User: The target is a YgaB family protein from Bacillus alveayuensis: MQSRFDQLVREQLATMEKLLFIQGEMERCQQLQTLLQDDEMIQEVESQISEMRQQLHNIQKTFERQTEEVIKTYQLEHI

The starting nanobody, numbered sequentially along its chain, is: QVQLQESGGGLVQAGGSLRLSCAASGTFSLLIRAGWYRQAPGKEREFVAAIWGSGRIKYADSVKGRFTISRDNAKNTVYLQMNSLKPEDTAVYYCAVSVLGPRPVELYEYWGQGTQVTVSS

Co-folded model of the target and the binder:
């Protein structure tokens, strides 16, 4: 059985993995965009970058909240 | 490397329906565009329909209102629902995709082997 702290840390780690994955994919799309000359392909990649930027923002907010809960729970469990 | 497998072709009476599937396997980072093309005997390959990673869809004028393209991201599969089929729809149908490769950062295009669709009068 996992403690509340261990559970929160696992959730935080899962969020970090998703954040790093989205950030990496967004950066690779930005690189691809510099190699494209076709306007339709450029527009498509811009749309996907925009979607990933929105996802990244939301994930960063979640990570910040989880970090606060991890710290608070650790302090309560290790007085 | 990506491989495409089309299925769902066959013989059908005019006015009938078929559903084509294109399953992608292999390693790629991101789908940019997937589409269907067709080639009748003695003719050049022509565009039928495309769906973009963002969800944008385009159809050839000759199939608008009769064909519907869709995809299932979980299965890496693209579908072409063909309704109200006509003898002039008879062709080999090819699936094609453009993807962001894993490394290096490049755009790659892959084609399936094709599936025969025959519409009888």
């Amino acid at each position: 059985m996992q403690s509340r702290f261990d559970q929160l840390v696992r959730e935080q780690l899962a969020t970090m993995e998703k954040l790093l994955f989205i950030q990496g994919e967004m950066e690779r799309c930005q690189q691809l965009q510099t190699l494209l000359q076709d306007d339709e392909m450029i527009q498509e990649v811009e749309s996907q970058i925009s979607e990933m930027r929105q996802q990244l923002h939301n994930i960063q907010k979640t990570f910040e909240r989880q970090t606060e809960e991890v710290i608070k729970t650790y302090q309560l469990e290790h007085i | 490397q990506v491989q495409l497998q089309e299925s769902g072709g066959g013989l059908v009476q005019a006015g009938g329906s078929l559903r084509l599937s294109c399953a992608a396997s292999g390693t790629f980072s991101l789908l940019i565009r997937a589409g269907w093309y067709r080639q009748a005997p003695g003719k050049e390959r022509e565009f039928v329909a495309a769906i973009w990673g963002s969800g944008r869809i385009k159809y050839a004028d000759s199939v608008k209102g009769r064909f519907t393209i869709s995809r299932d991201n979980a299965k890496n599969t693209v579908y072409l629902q063909m309704n109200s089929l006509k003898p002039e729809d008879t062709a080999v149908y090819y699936c094609a995709v453009s993807v962001l490769g894993p490394r290096p950062v490049e755009l790659y295009e892959y084609w399936g082997q094709g599936t025969q669709v025959t519409v009888s009068s």

Expert: Every structure and outcome here comes from computational prediction, not measurement.

User: Binder R33 in CDR1 has no steady contact, while G53 in CDR2 hydrogen-bonds to target E44 through its backbone. How does R33K+G53R alter recognition?

Expert: Predicted recognition worsens, so the starting design remains the parent. The variant has no reliable placement, leaving the cause unclear.

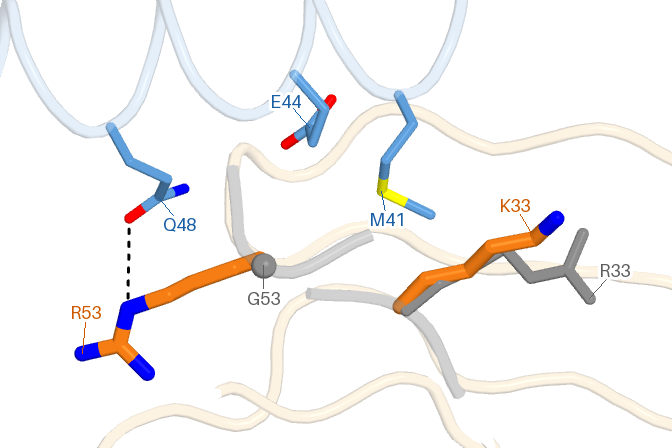
R33K+G53R near target M41, E44 and Q48, with old side chains gray, new ones orange and target residues blue. Throughout, dashed lines are the polar contacts of just the one model drawn; the text counts only contacts that most of the models share.

User: Binder I32 grazes target M41, E44, V45 and Q48, W52 rests against target E40, M41 and E44, and P104 in CDR3 has no steady partner. Will the target be bound less tightly after I32F+W52M+P104V?

Expert: No, more tightly in the prediction, and this becomes the parent. F32 presses against all four residues and reaches target L32, M52 retains target E40 and E44, and V104 adds a backbone hydrogen bond to target R28. Binder L30, L100 and L107 lose some packing. The larger ring plausibly fills the helical surface better, though no swap is isolated.

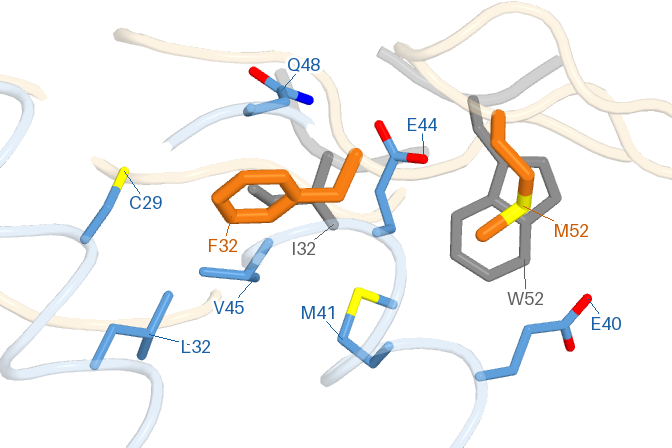
I32F+W52M beside target L32, E40, M41, E44, V45 and Q48.

User: Binder F32 covers that patch, R56 forms a salt bridge with target E44, and L107 touches target L32. Is F32M+R56E+L107W a stronger or weaker binder?

Expert: A much weaker one, as modelled, with no settled pose. Putting glutamate opposite target E44 could turn attraction into repulsion, and losing the ring may add to the cost.

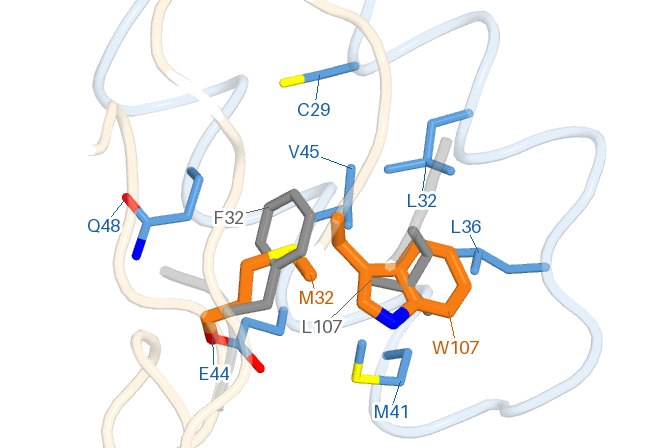
F32M+L107W near target L32, L36, M41 and V45.

User: Binder L30 brushes target C29, Q48 and M52, while R33 now pairs with target D38 and lies against M41. What does L30F+R33K do to recognition?

Expert: Predicted recognition falls sharply, and the binder's position becomes uncertain. Both swaps preserve the side chain's general character, and the contacts offer no clear explanation.

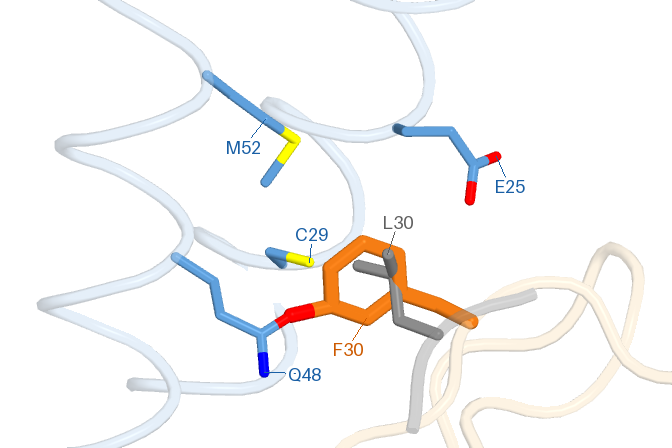
L30F beside target C29, Q48 and M52.

User: Binder R33 still holds target D38 and M41, and the backbones of G53 and G101 bond to target E44 and R28, respectively. Does R33K+G53R+G101P loosen binding?

Expert: No, predicted binding tightens, making this the parent. K33 keeps target M41 but loses D38, R53 hydrogen-bonds to target Q48, and P101 preserves the bond to target R28. Binder L30 and L100 regain packing, while L31 loses its backbone bond to target Q48. Proline may stiffen CDR3 helpfully. R33K+G53R fares worse in the starting design, so the pair seems to depend on P101, the earlier accepted swaps, or both.

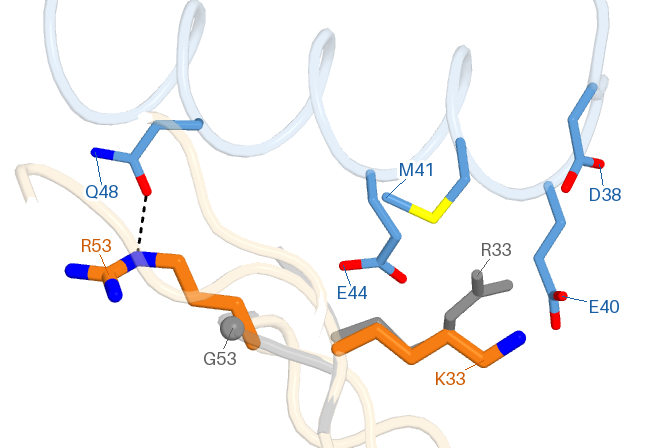
R33K+G53R near target D38, M41, E44 and Q48.

User: Binder R56 engages target Q43 and E44, V105 sits against target Q31 and L32, and E106 skims that leucine. Is R56S+V105Y+E106W stronger or weaker?

Expert: Far weaker by prediction, with no dependable pose. Serine cannot supply the salt bridge, and two large rings may crowd CDR3.

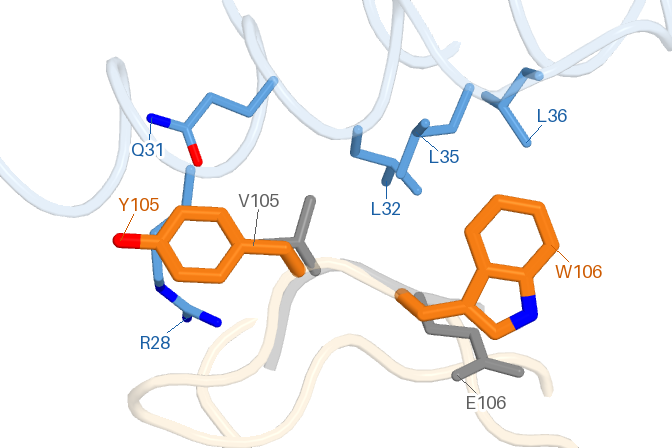
V105Y+E106W near target Q31, L32 and L35.

User: Binder S29 hydrogen-bonds to target E25 and R28, and the P101 backbone also bonds to that arginine. How does S29A+P101D affect recognition?

Expert: Modelled recognition is much worse, and the docking is unresolved. Alanine removes the bonding hydroxyl, while aspartate may relax the loop despite offering a charge complementary to the target arginine.

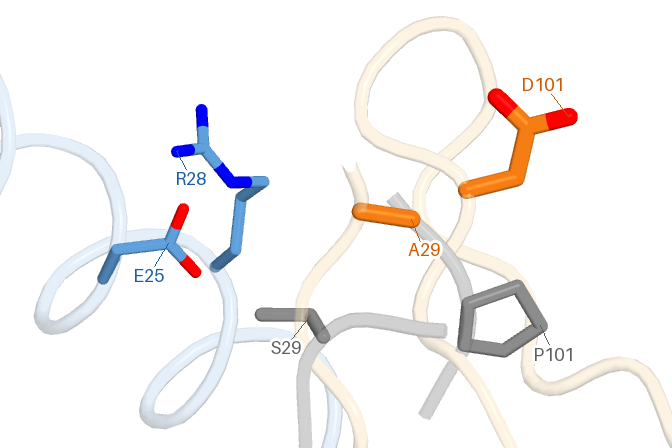
S29A+P101D beside target E25 and R28.

User: Binder L30 contacts target Q48, P102 just reaches target R28, and V105 meets target Q31 and L32. Will L30M+P102S+V105I weaken the hold?

Expert: Yes, the predicted hold is far weaker, without a convincing pose. The two hydrophobic swaps are conservative, so losing proline's rigidity is one possible cause.

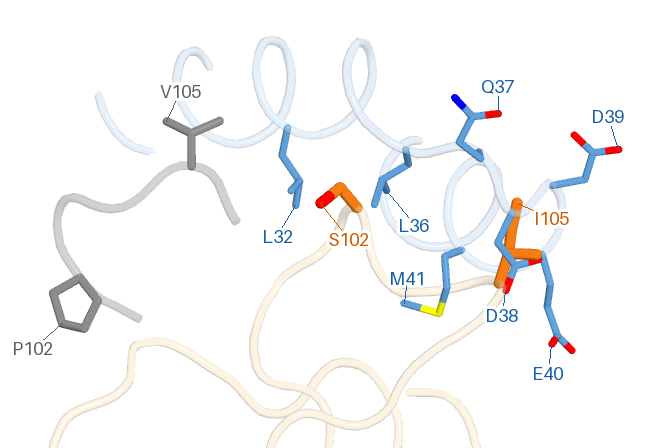
P102S+V105I laid onto the parent's pose, with target L32, L36 and M41.

User: Binder F32 lies across target M41, E44, V45 and Q48, and P101 bonds to target R28. Which describes F32D+P101I, stronger or weaker?

Expert: Much weaker, the prediction says, and no clear arrangement emerges. Aspartate would bring a negative charge onto a partly hydrophobic patch beside target E44, probably a poor match. Isoleucine may also reshape CDR3.

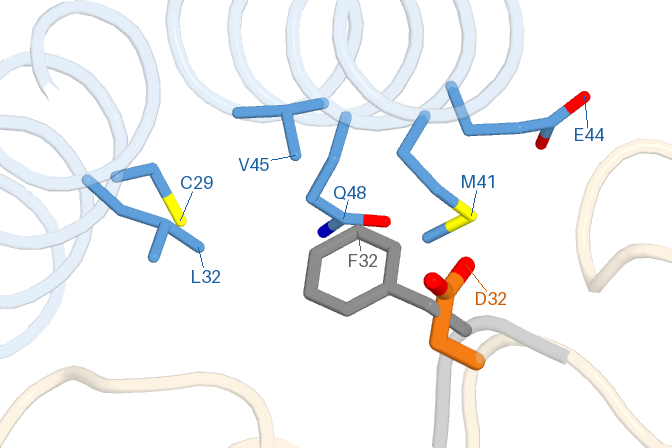
F32D laid onto the parent's pose, with target M41, E44, V45 and Q48.

User: Binder R53 bonds to target Q48, while P102 grazes target R28 and V104 bonds to it through the backbone. How does R53G+P102R+V104S change recognition?

Expert: Computed recognition drops steeply, with the placement in doubt. Glycine gives up arginine's reach, and R102 could be repelled by target R28.

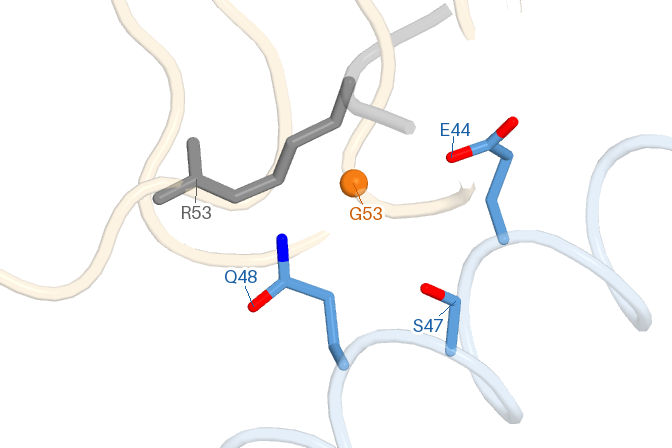
R53G near target E44, S47 and Q48.

User: Binder S54 bonds to target E44 through both backbone and side chain, and L107 leans on target L32 and L36. Is binding looser after S54R+L107N?

Expert: Yes, it is expected to be far looser, and no pose stands out. Arginine may be too long for serine's close fit, while polar asparagine seems ill suited to two leucines.

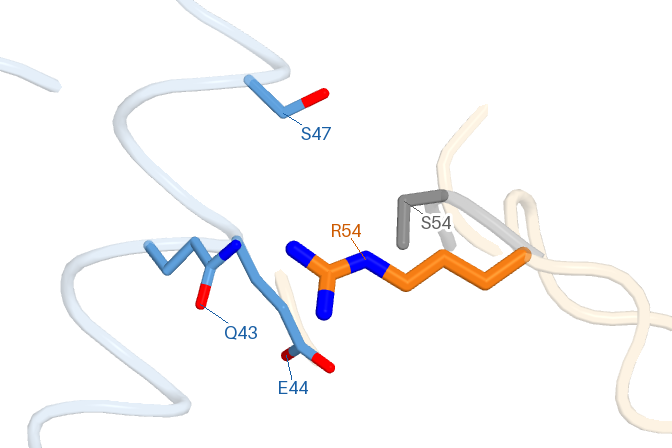
S54R beside target Q43, E44 and S47.

User: Binder L30 touches target Q48, and V105 nestles against target Q31 and L32. Is L30F+V105I the stronger or the weaker binder?

Expert: The stronger one in the prediction, and it becomes the parent. F30 spreads over target C29, Q48 and M52, while I105 keeps valine's partners. Extra hydrophobic coverage is the likely benefit. Each swap also appears in an earlier losing combination, so those losses cannot be blamed on either alone.

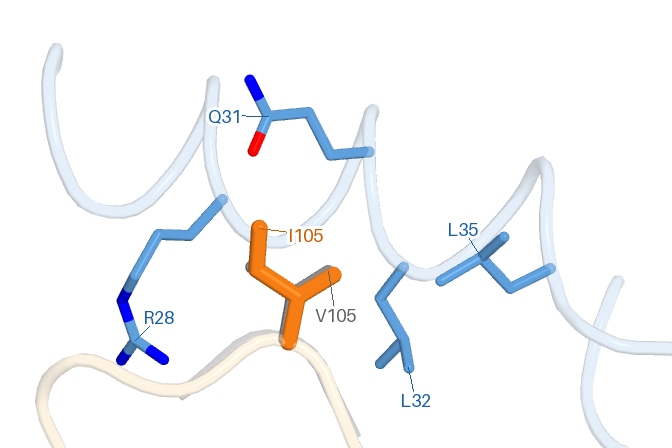
V105I beside target Q31, L32 and L35.

User: Binder F30 covers target C29, Q48 and M52, F32 spans target M41, E44, V45 and Q48, and R103 brushes target R28. How does F30P+F32Y+R103K alter recognition?

Expert: Predicted recognition deteriorates greatly, leaving the pose undefined. Proline removes a ring and may bend CDR1, while tyrosine's hydroxyl may lack room.

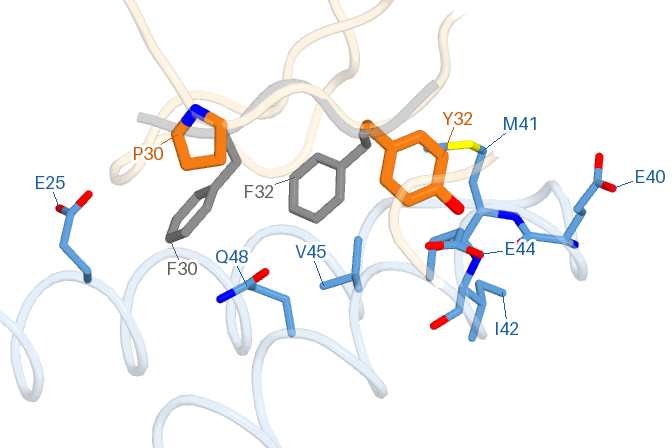
F30P+F32Y laid onto the parent's pose, with target M41, E44, V45 and Q48.

User: Binder F32 holds that same patch, L100 rests on target R28 and L32, and L107 on target L32 and L36. Will F32Y+L100R+L107S bind less tightly?

Expert: Yes, far less tightly as modelled, with no trustworthy placement. Both leucines become polar, probably undoing the hydrophobic cover over target L32. F32Y is again in a losing combination, but its own effect is unknown.

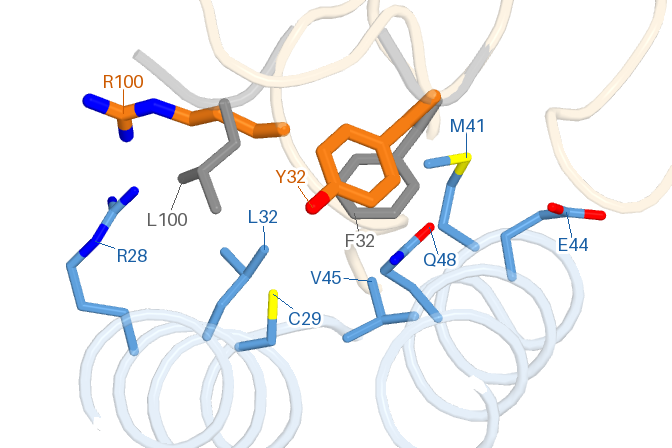
F32Y+L100R laid onto the parent's pose, with target R28, L32, M41 and V45.

User: Binder F30 contacts target C29, Q48 and M52, R53 bonds to target Q48, and I105 meets target Q31 and L32. Is F30I+R53G+I105V stronger or weaker?

Expert: Weaker by prediction, so the parent stays. I30 only skims its patch, G53 returns to a backbone bond with target E44, and V105 keeps the same partners. Binder R56 loses target Q43, and L100 loses target L32. A salt bridge from K33 to target E40 and added packing by F32 and L107 apparently do not compensate.

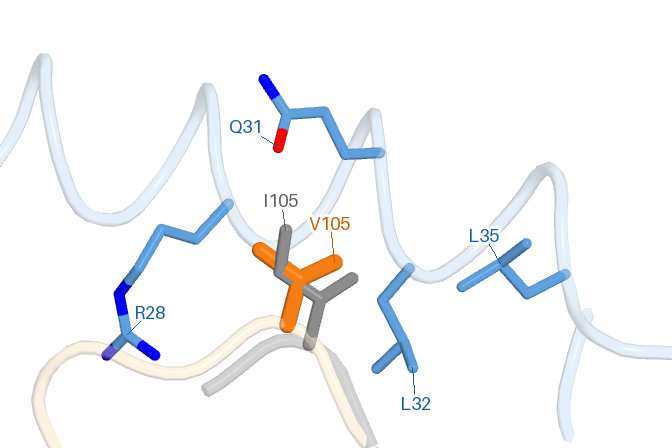
I105V beside target Q31, L32 and L35.

User: Binder S54 bonds to target E44, L100 touches target R28 and L32, and E106 grazes that leucine. What happens to recognition with S54N+L100F+E106Q?

Expert: It is predicted to worsen greatly, and the pose is unreliable. Positions 54 and 100 both grow, which may disturb snug contacts.

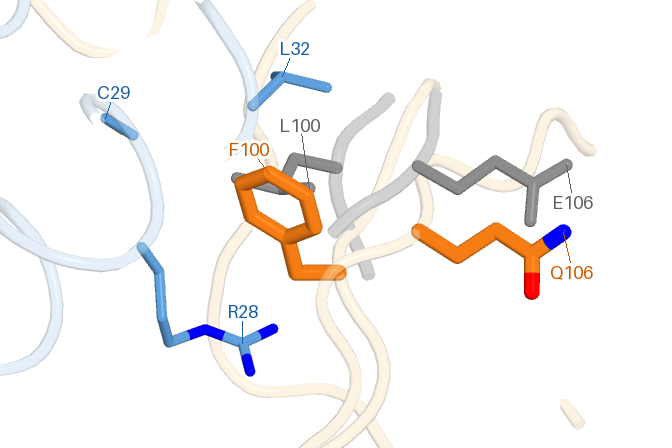
L100F+E106Q near target R28, C29 and L32.

User: Binder F30 and L100 lie against target C29 and L32, respectively, among other neighbours. R56 bonds to target Q43 and the E40 backbone and pairs with E44. Does F30V+R56L+L100E reduce affinity?

Expert: Yes, predicted affinity falls a long way, with no firm docking. Leucine cannot reproduce arginine's polar network, valine offers less surface, and glutamate probably suits target L32 poorly.

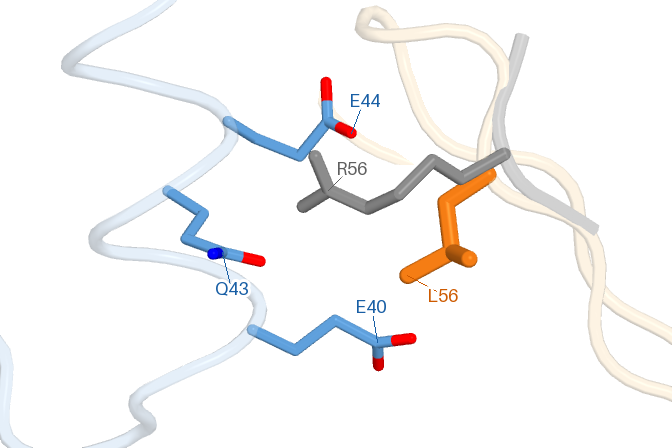
R56L laid onto the parent's pose, with target E40, Q43 and E44.

User: Binder I105, E106 and L107 all reach target L32, E106 only lightly, with I105 also on target Q31 and L107 on target L36. Is I105T+E106G+L107R stronger or weaker?

Expert: Far weaker in the prediction, which cannot place it confidently. Polar replacements probably spoil the packing against the target's leucines, and glycine may loosen the loop.

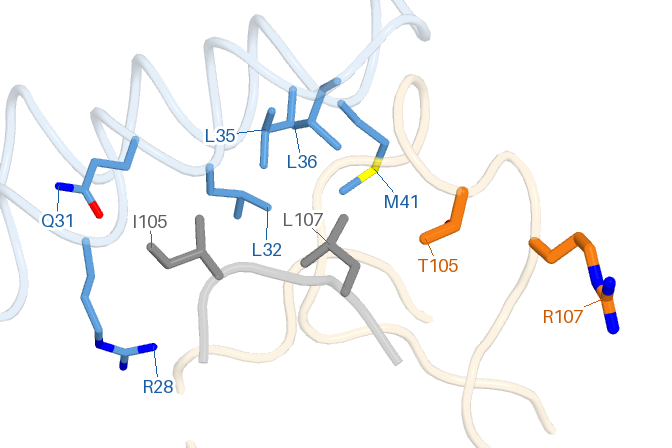
I105T+L107R laid onto the parent's pose, with target Q31, L32 and L36.

User: Binder F30 sits over target C29, Q48 and M52, and the V104 backbone bonds to target R28. How does F30H+V104D affect recognition?

Expert: Computed recognition is much poorer, with no assured pose. Histidine is smaller and more polar than phenylalanine, and aspartate might disturb the backbone geometry near target R28.

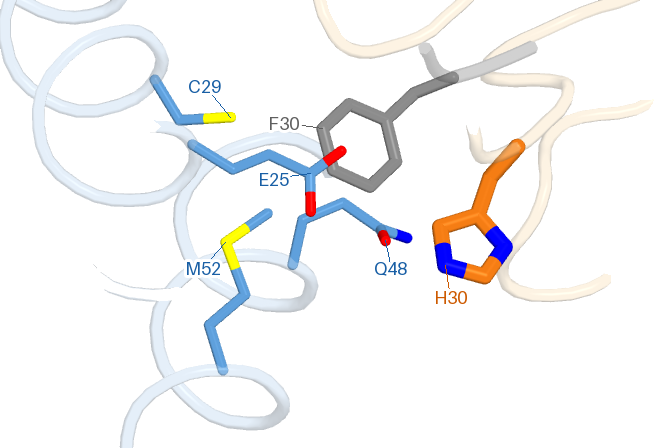
F30H beside target C29, Q48 and M52.

User: Which design comes out best, and what does this target want?

Expert: The best carries L30F+I32F+R33K+W52M+G53R+G101P+P104V+V105I. It is predicted to bind far better than the start, with moderate confidence in its interface: QVQLQESGGGLVQAGGSLRLSCAASGTFSFLFKAGWYRQAPGKEREFVAAIMRSGRIKYADSVKGRFTISRDNAKNTVYLQMNSLKPEDTAVYYCAVSVLPPRVIELYEYWGQGTQVTVSS

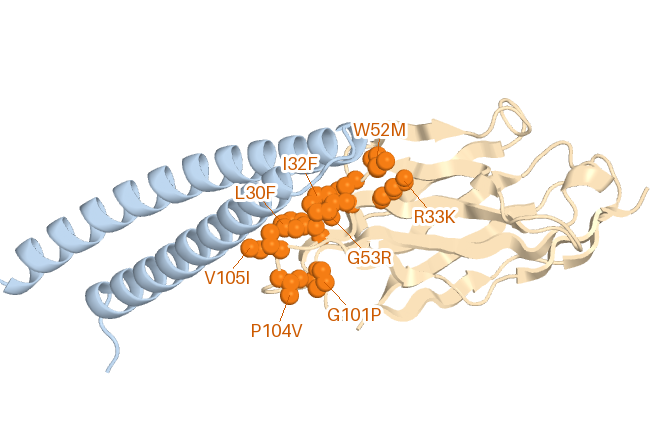
The final complex, with the target pale blue, the binder pale orange and changed side chains as orange spheres.

The predictions favor phenylalanines at binder positions 30 and 32, covering target C29, M41, V45, Q48 and M52, with a hydroxyl at 29 for target E25 and R28. Binder K33 and M52 lend their long side chains to target M41. In CDR2, they favor small, polar S54 and positive R56 around target E44, with R53 reaching target Q48. In CDR3, they favor aliphatic L100, I105 and L107 around target L32 and L36, with P101 and V104 offering backbone bonds to target R28.

They disfavor combinations that put negative charge beside target E44, make the hydrophobic contacts polar, add large rings to CDR3 or replace the prolines at 101 and 102. Every variant changes several residues, so these preferences are inferences, and the same swap can fare differently in different company.